Mutating a minibinder against a bacterial lipoyl-binding domain-containing protein

The starting design is an 83-residue helical minibinder that sits across strands and loops of its target, a bacterial lipoyl-binding domain-containing protein. All structures and outcomes here are model predictions, and none comes from an experiment.

Target sequence: MSEQIELQTSGNMWKVLVKVGDTVTQGQDLFIMEVMKMEVPHQAGISGTVVEVNVKEGEEGLDAGMIAIVIE

Starting design: SEAEREARRYARELRRDPGDVNAQQRFQVFMIERVARLVALEDAGAAADAVEREKERIMRRQGEVAQYDPKLRRTYRRNRARA

Predicted structure:
């Protein structure tokens, strides 16, 4: 089973809390977006291992629809 | 409104069982959708005070849920401090 974490809005990447190889649990924060000066956390929907991280802390102008993280 | 009823429902679910990960995730998905609607409101040229009122509603709802989850409390306090 896998999950792809898709960005729902444009915005900036304030924090990335995981790296490839990390084991995560359902409900664990993966990254925090900055949208209109609000911090918006995104959580893992499943437990698993992070196999892709496609975002970097401080990256600006990210687009909605982008796949930020893949968990397997 | 439907959005307000939904927000109260999520807060009630989390008050009953703060450790319910599925309820936590439903709330987060709901709040992310509210932020997306706020972005769309601003892009459509809504008045600045309307945008700020909706932003304040979002942050207030996050703060309600943060009462039940100490990890979220720190994050949502930063949102208020930055507004």
């Amino acid at each position: 089973m896998s999950e792809q974490i898709e960005l729902q809005t444009s915005g900036n990447m304030w924090k990335v809390l995981v790296k490839v190889g990390d084991t995560v649990t359902q409900g664990q924060d993966l990254f925090i977006m900055e949208v209109m000066k609000m911090e918006v956390p995104h959580q893992a929907g499943i437990s698993g291992t992070v196999v892709e991280v496609n975002v970097k802390e401080g990256e600006e102008g990210l687009d909605a629809g982008m796949i930020a993280i893949v968990i397997e | 409104s439907e959005a307000e009823r939904e927000a109260r429902r999520y807060a009630r679910e989390l008050r009953r069982d703060p450790g319910d990960v599925n309820a936590q995730q439903r709330f987060q998905v709901f709040m992310i959708e509210r932020v997306a609607r706020l972005v769309a409101l601003e892009d459509a040229g809504a008045a600045a005070d309307a945008v700020e009122r909706e932003k304040e509603r979002i942050m207030r709802r996050q703060g309600e849920v943060a009462q039940y989850d100490p990890k979220l409390r720190r994050t949502y306090r930063r949102n208020r401090a930055r507004a």

The binder's second helix runs from target Gln26, past Gln43 and His42, to Met36. Its third helix meets target Met36 and Met38, and its fourth lies against target Trp14, Glu39 and Pro41. Each variant is compared with the parent sequence, meaning the best design so far, and only improvements are carried forward.

Problem. Binder Thr75, in helix 4, rests on target Pro41. Claim: the Thr75Ile variant is predicted to bind better than the parent sequence. Agree or disagree?

Solution. Disagree; the prediction is about equal. Isoleucine keeps the Pro41 contact and also reaches target Glu39, suggesting that threonine's hydroxyl is dispensable in this parent.

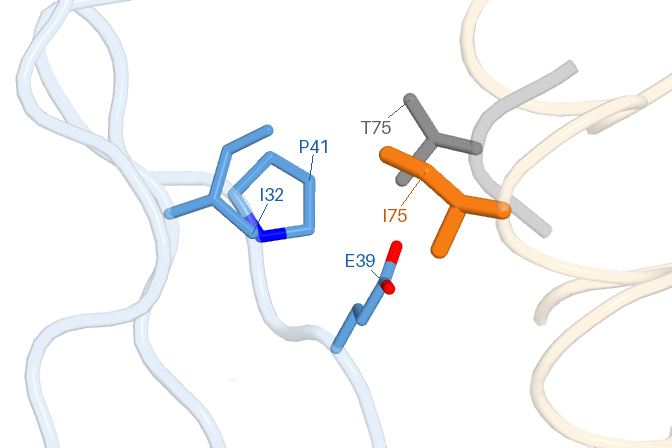
Thr75Ile, with the old side chain gray, the new one orange, and target Ile32, Glu39 and Pro41 blue. Each close-up shows one of several predicted models, with close polar atoms joined by dashes; the discussion ignores those that don't recur across predictions.

Problem. Binder Met59, in helix 3, lies against target Met38. What's the binding verdict on Met59Tyr?

Solution. Indifferent: no real change is predicted. Tyrosine also meets Met38, so its ring apparently offers a similar nonpolar surface.

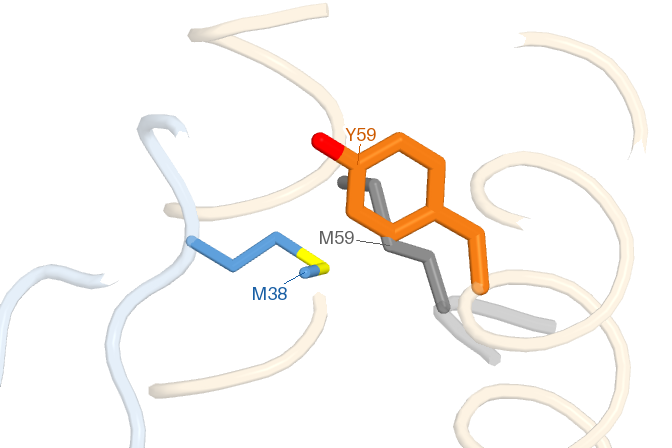
Met59Tyr with target Met38.

Problem. Binder Leu38, in helix 2, contacts target Met36. Following Leu38Asn, how does binding compare with the parent sequence?

Solution. The variant is predicted to bind far worse, and its placement is uncertain. A small polar amide is probably a poor substitute for leucine against a hydrophobic methionine.

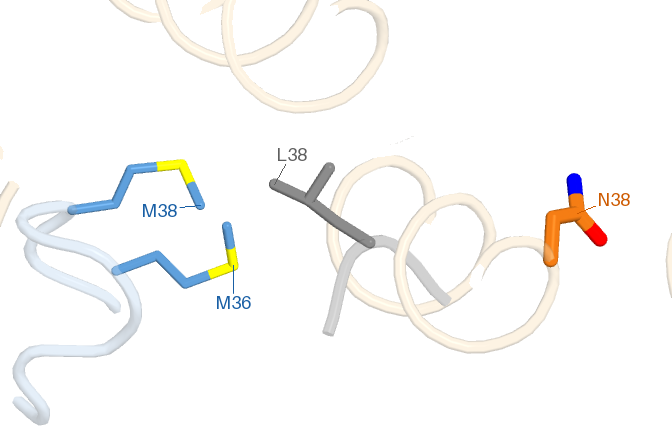
Leu38Asn overlaid on the parent's pose, with target Met36 and Met38.

Problem. Binder Ala36, in helix 2, grazes target Gln8 and Thr9. Claim: Ala36Pro improves predicted binding. Agree or disagree?

Solution. Disagree; predicted binding is far worse, with no reliable arrangement of the complex. Proline lacks the backbone hydrogen used in helical hydrogen bonds, so it likely distorts this central interface helix.

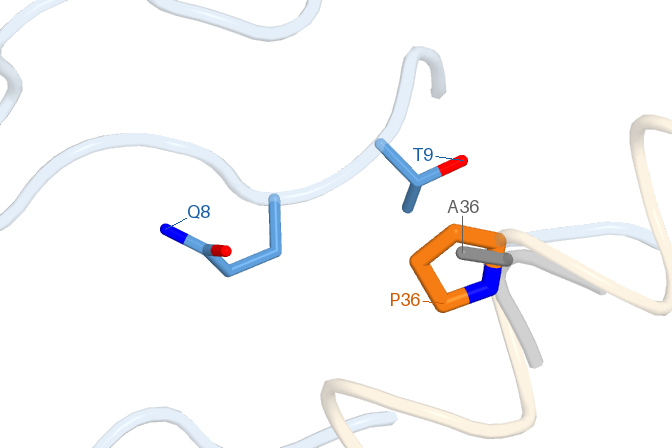
Ala36Pro with target Gln8 and Thr9.

Problem. Binder Val35, in helix 2, nestles against target Val35, Met38 and Val40. What's the verdict on Val35Phe?

Solution. Indifferent: modelled binding hardly changes. Phenylalanine keeps target Met38 and Val40 but loses target Val35, and binder Lys55 loses its hydrogen bond to the target Met36 backbone. The larger hydrophobic surface may offset these losses.

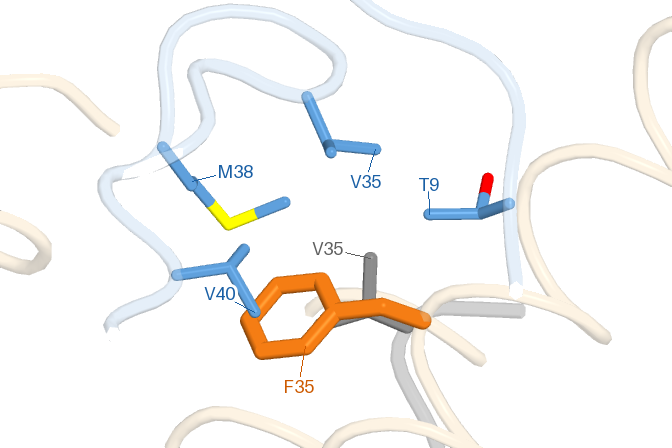
Val35Phe with target Thr9, Val35, Met38 and Val40.

Problem. Binder Arg78, in helix 4, leans on target Trp14 and Glu39. After Arg78Glu, how does the binder compare with its parent?

Solution. It is expected to bind comparably. Glutamate makes no lasting target contact, and binder Thr75 loses touch with target Pro41. These contacts seem to contribute little.

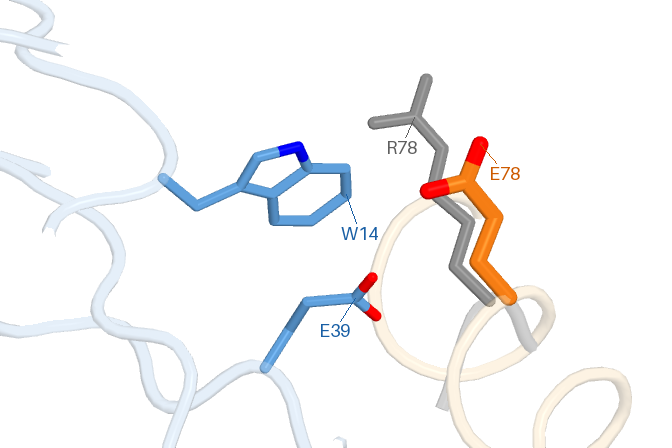
Arg78Glu with target Trp14 and Glu39.

Problem. Binder Gln28, in helix 2, lies against target Gln43. Claim: Gln28Thr gives a better predicted binder. Agree or disagree?

Solution. Disagree; it is predicted to bind worse, and its contacts cannot be assigned reliably. Threonine branches close to the backbone, which may suit the helix poorly and leave it short of the target strand.

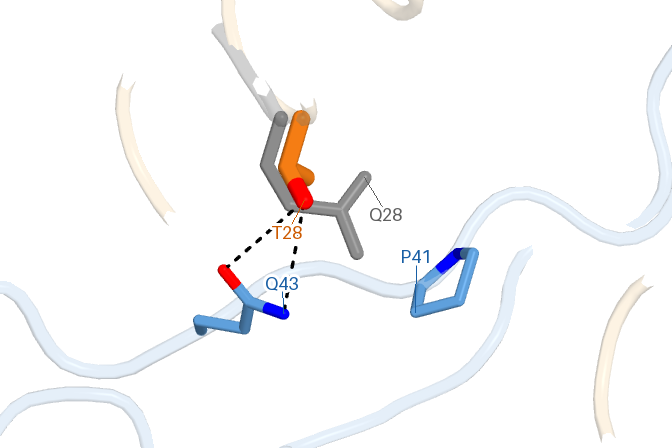
Gln28Thr with target Pro41 and Gln43.

Problem. Binder Val21, in helix 2, contacts target Gln26. What's the binding verdict on Val21Gln?

Solution. Indifferent: computed binding is much the same. The new glutamine only brushes Gln26, so close packing at this edge appears unnecessary.

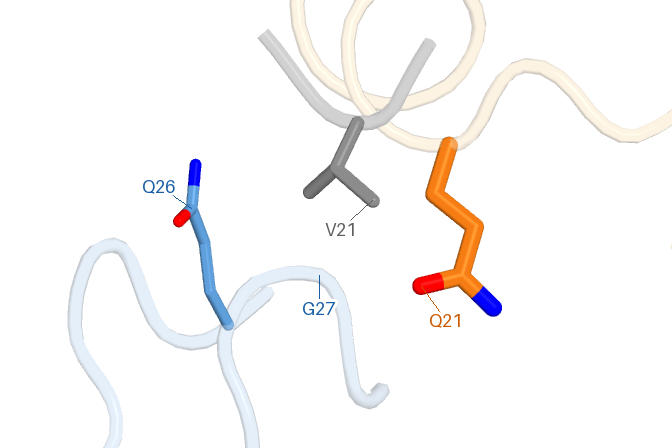
Val21Gln with target Gln26 and Gly27.

Problem. Binder Lys55, in helix 3, hydrogen-bonds to the backbone of target Met36 and lies along Met38. Following Lys55Glu, how does binding compare?

Solution. Predicted binding is far worse, and no dependable pose emerges. Glutamate cannot donate lysine's hydrogen bond to a backbone carbonyl, and it offers Met38 less hydrocarbon. Both differences probably matter, as may the reversed charge.

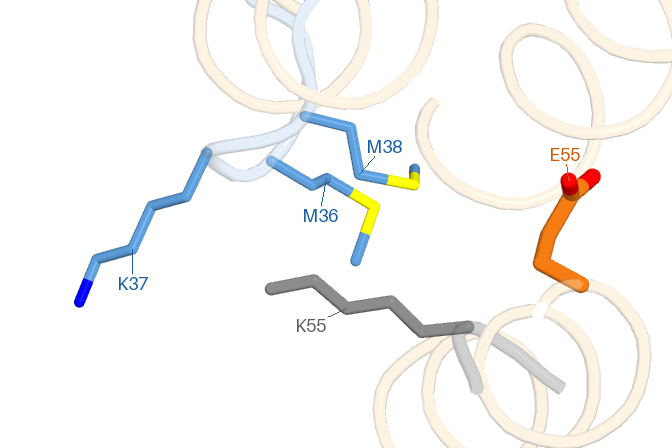
Lys55Glu overlaid on the parent's pose, with target Met36, Lys37 and Met38.

Problem. Binder Val51, in helix 3, lightly touches target Met36. Claim: Val51Met strengthens predicted binding. Agree or disagree?

Solution. Disagree; the prediction is far worse, and the binder's position becomes unclear. The longer side chain may crowd Met36 or the binder's own helices, though the faint original contact does not explain so large a loss.

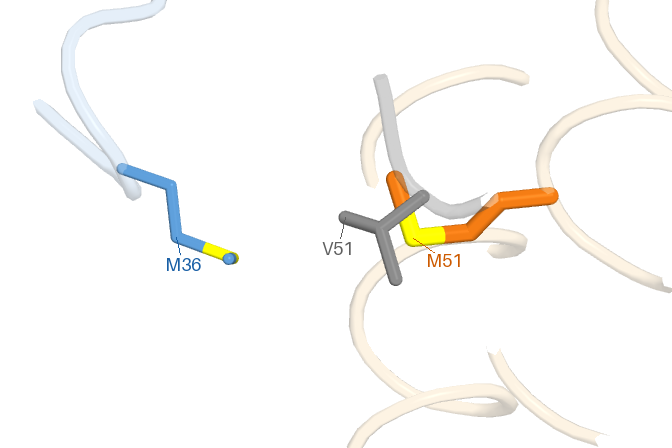
Val51Met with target Met36.

Problem. Binder Asn22, in helix 2, hydrogen-bonds to target Gln26. What's the verdict on Asn22Lys?

Solution. Indifferent: no real change is expected. Lysine gives up the bond and merely skims Gln26. Water may readily replace a hydrogen-bond partner at this edge.

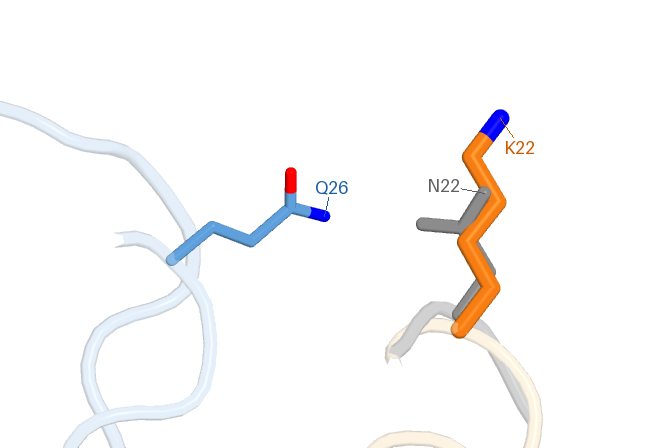
Asn22Lys with target Gln26.

Problem. The parent sequence retains Asn22 and its bond to target Gln26. Following Asn22Tyr, how does the binder compare?

Solution. It is predicted to bind comparably, with tyrosine making only glancing contact with Gln26. Tolerance of two such different replacements suggests that the bond is optional.

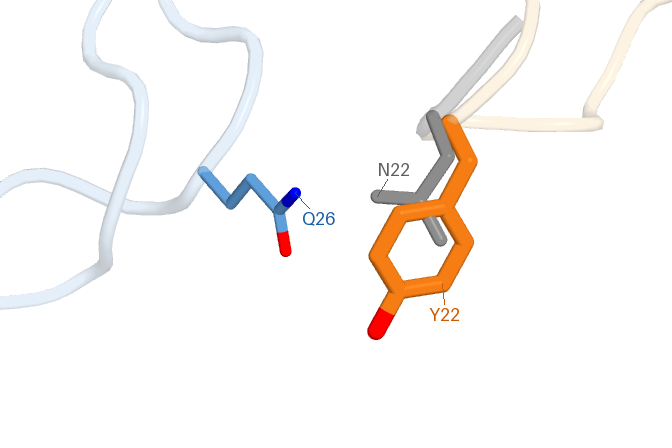
Asn22Tyr with target Gln26.

Problem. Binder Ile58, in helix 3, just reaches target Met38. Claim: Ile58Gly is predicted to outperform the parent sequence. Agree or disagree?

Solution. Disagree; modelled binding is far worse, with no trustworthy placement. Glycine removes hydrophobic bulk and favors a flexible backbone, probably unsettling the helix that faces Met38.

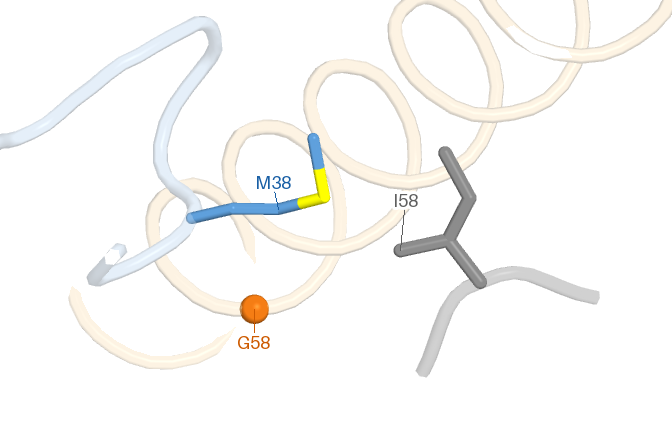
Ile58Gly overlaid on the parent's pose, with target Met38.

Problem. Binder Gln28 still rests on target Gln43. What's the binding verdict on Gln28Asn?

Solution. Favorable: predicted binding is far stronger, and this variant becomes the parent sequence. Asparagine keeps the Gln43 contact and hydrogen-bonds to the backbone of target Pro41 and Gln43, while binder Gln25 gains contact with target Gly45. Shortening the side chain by one carbon seems to align its amide with the strand. Threonine is also short but has no amide to offer.

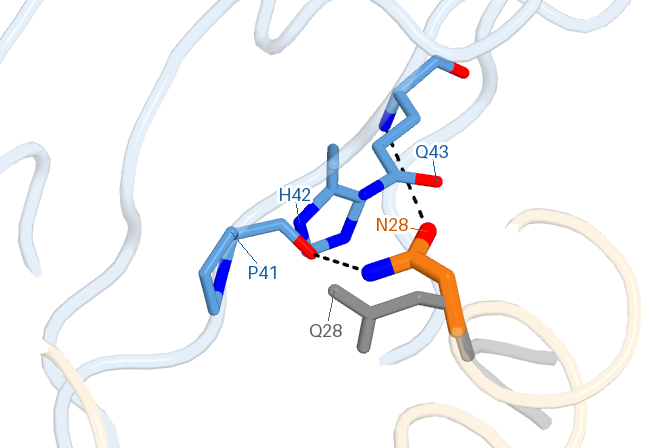
Gln28Asn with target Pro41, His42 and Gln43.

Problem. Binder Ala48, in helix 3, has no persistent target contact. Following Ala48Pro, how does binding compare with the new parent sequence?

Solution. Predicted binding is better, and the mutation is carried forward. Proline also stays clear of the target, so contacts do not explain the gain. Unlike binder position 36, this site may be near enough to the start of its helix for proline's rigidity to help.

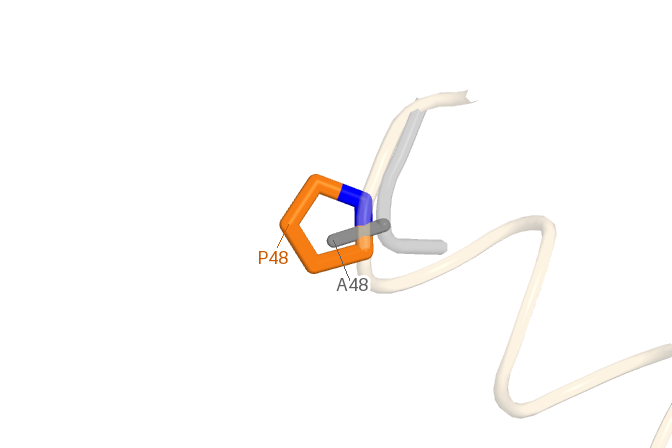
Ala48Pro, with no target residue close enough to draw.

Problem. Binder Gln25, in helix 2, contacts target Gly45. Claim: Gln25Thr improves predicted binding. Agree or disagree?

Solution. Disagree; the two are predicted to be about equal. Threonine instead touches and hydrogen-bonds to target Gln26. Binder Ala36 gains contact with target Gln8, while binder Lys71 loses contact with target Asp29, so the changes may cancel.

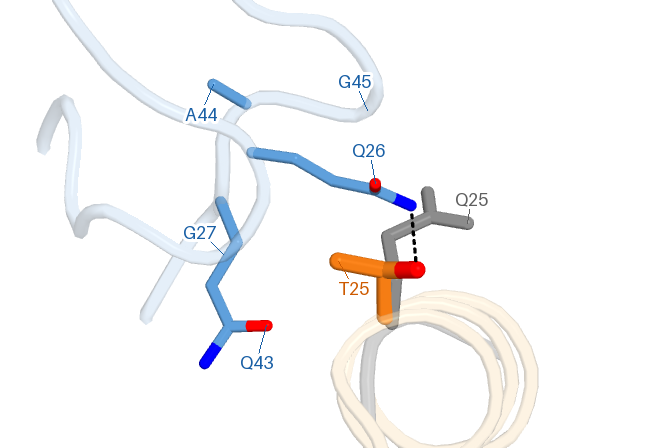
Gln25Thr with target Gln26, Gly27, Gln43, Ala44 and Gly45.

Problem. Binder Gln62, in helix 3, does not consistently touch the target. What's the verdict on Gln62Met?

Solution. Favorable: stronger binding is predicted, making this the parent sequence. Methionine only grazes target Glu39. Elsewhere, binder Val39 and Ile58 settle against target Met36 and Met38 respectively, and binder Thr75 hydrogen-bonds to target Asp29. Binder Lys71 loses contact with target Asp29, binder Asn79 with target Met38, and binder Arg78 loses a salt bridge to target Glu39. The benefit may be indirect, through better seating of the helices around the target's methionines.

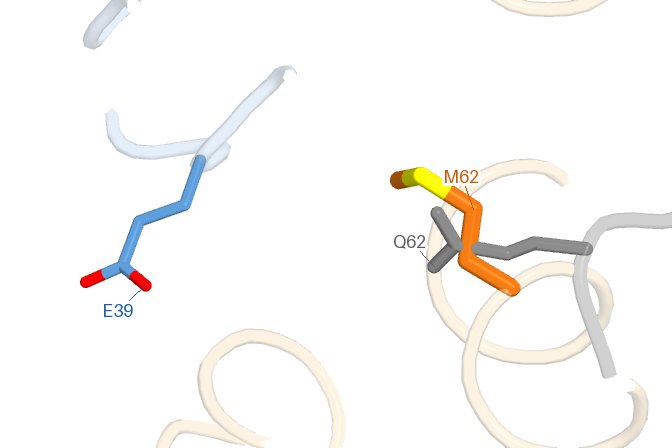
Gln62Met with target Glu39.

Problem. Binder Ala23, in helix 2, makes no lasting target contact. After Ala23Val, how does the binder compare with its parent?

Solution. It is expected to bind comparably, so alanine stays. Valine does not engage the target either. The contacts just lost by binder Lys71, Arg78 and Asn79 return, those just gained by binder Val39 and Ile58 disappear, and binder Gln25 loses a hydrogen bond to target Gln26. These shifts appear to balance.

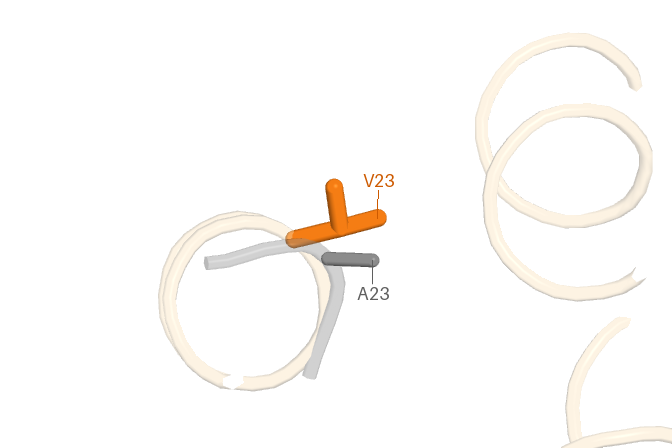
Ala23Val, with no target residue near enough to show.

The best design combines Gln28Asn, Ala48Pro and Gln62Met. It is predicted to bind far better than the start, with a confidently modelled interface.

Final design: SEAEREARRYARELRRDPGDVNAQQRFNVFMIERVARLVALEDAGAAPDAVEREKERIMRRMGEVAQYDPKLRRTYRRNRARA

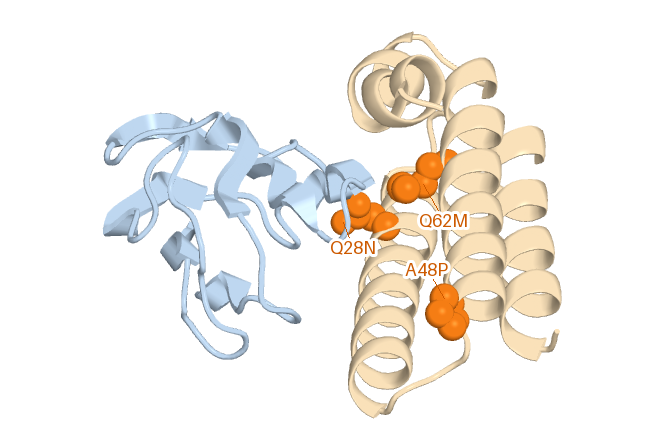
The final complex, with the target pale blue, the binder pale orange and the side chains that differ from the start as orange spheres.

Against this target, the predictions favor a short amide at binder position 28, where asparagine bonds to the backbone of target Pro41 and Gln43. They also favor hydrophobic cover for target Met36, Met38 and Val40, supplied by binder Val35, Leu38, Val39, Ile58 and Met59, with Lys55 donating a hydrogen bond to the target backbone. Proline at binder position 48 and methionine at 62 help, apparently indirectly.

Binder positions 35 and 59 accept the aromatic residues tried, and 21, 22, 25, 75 and 78 tolerate their replacements without predicted gain. The predictions disfavor threonine at binder position 28, proline within helix 2 at 36, and, around the target's methionines, a polar asparagine at 38, a longer methionine at 51, an acidic glutamate at 55 or glycine at 58.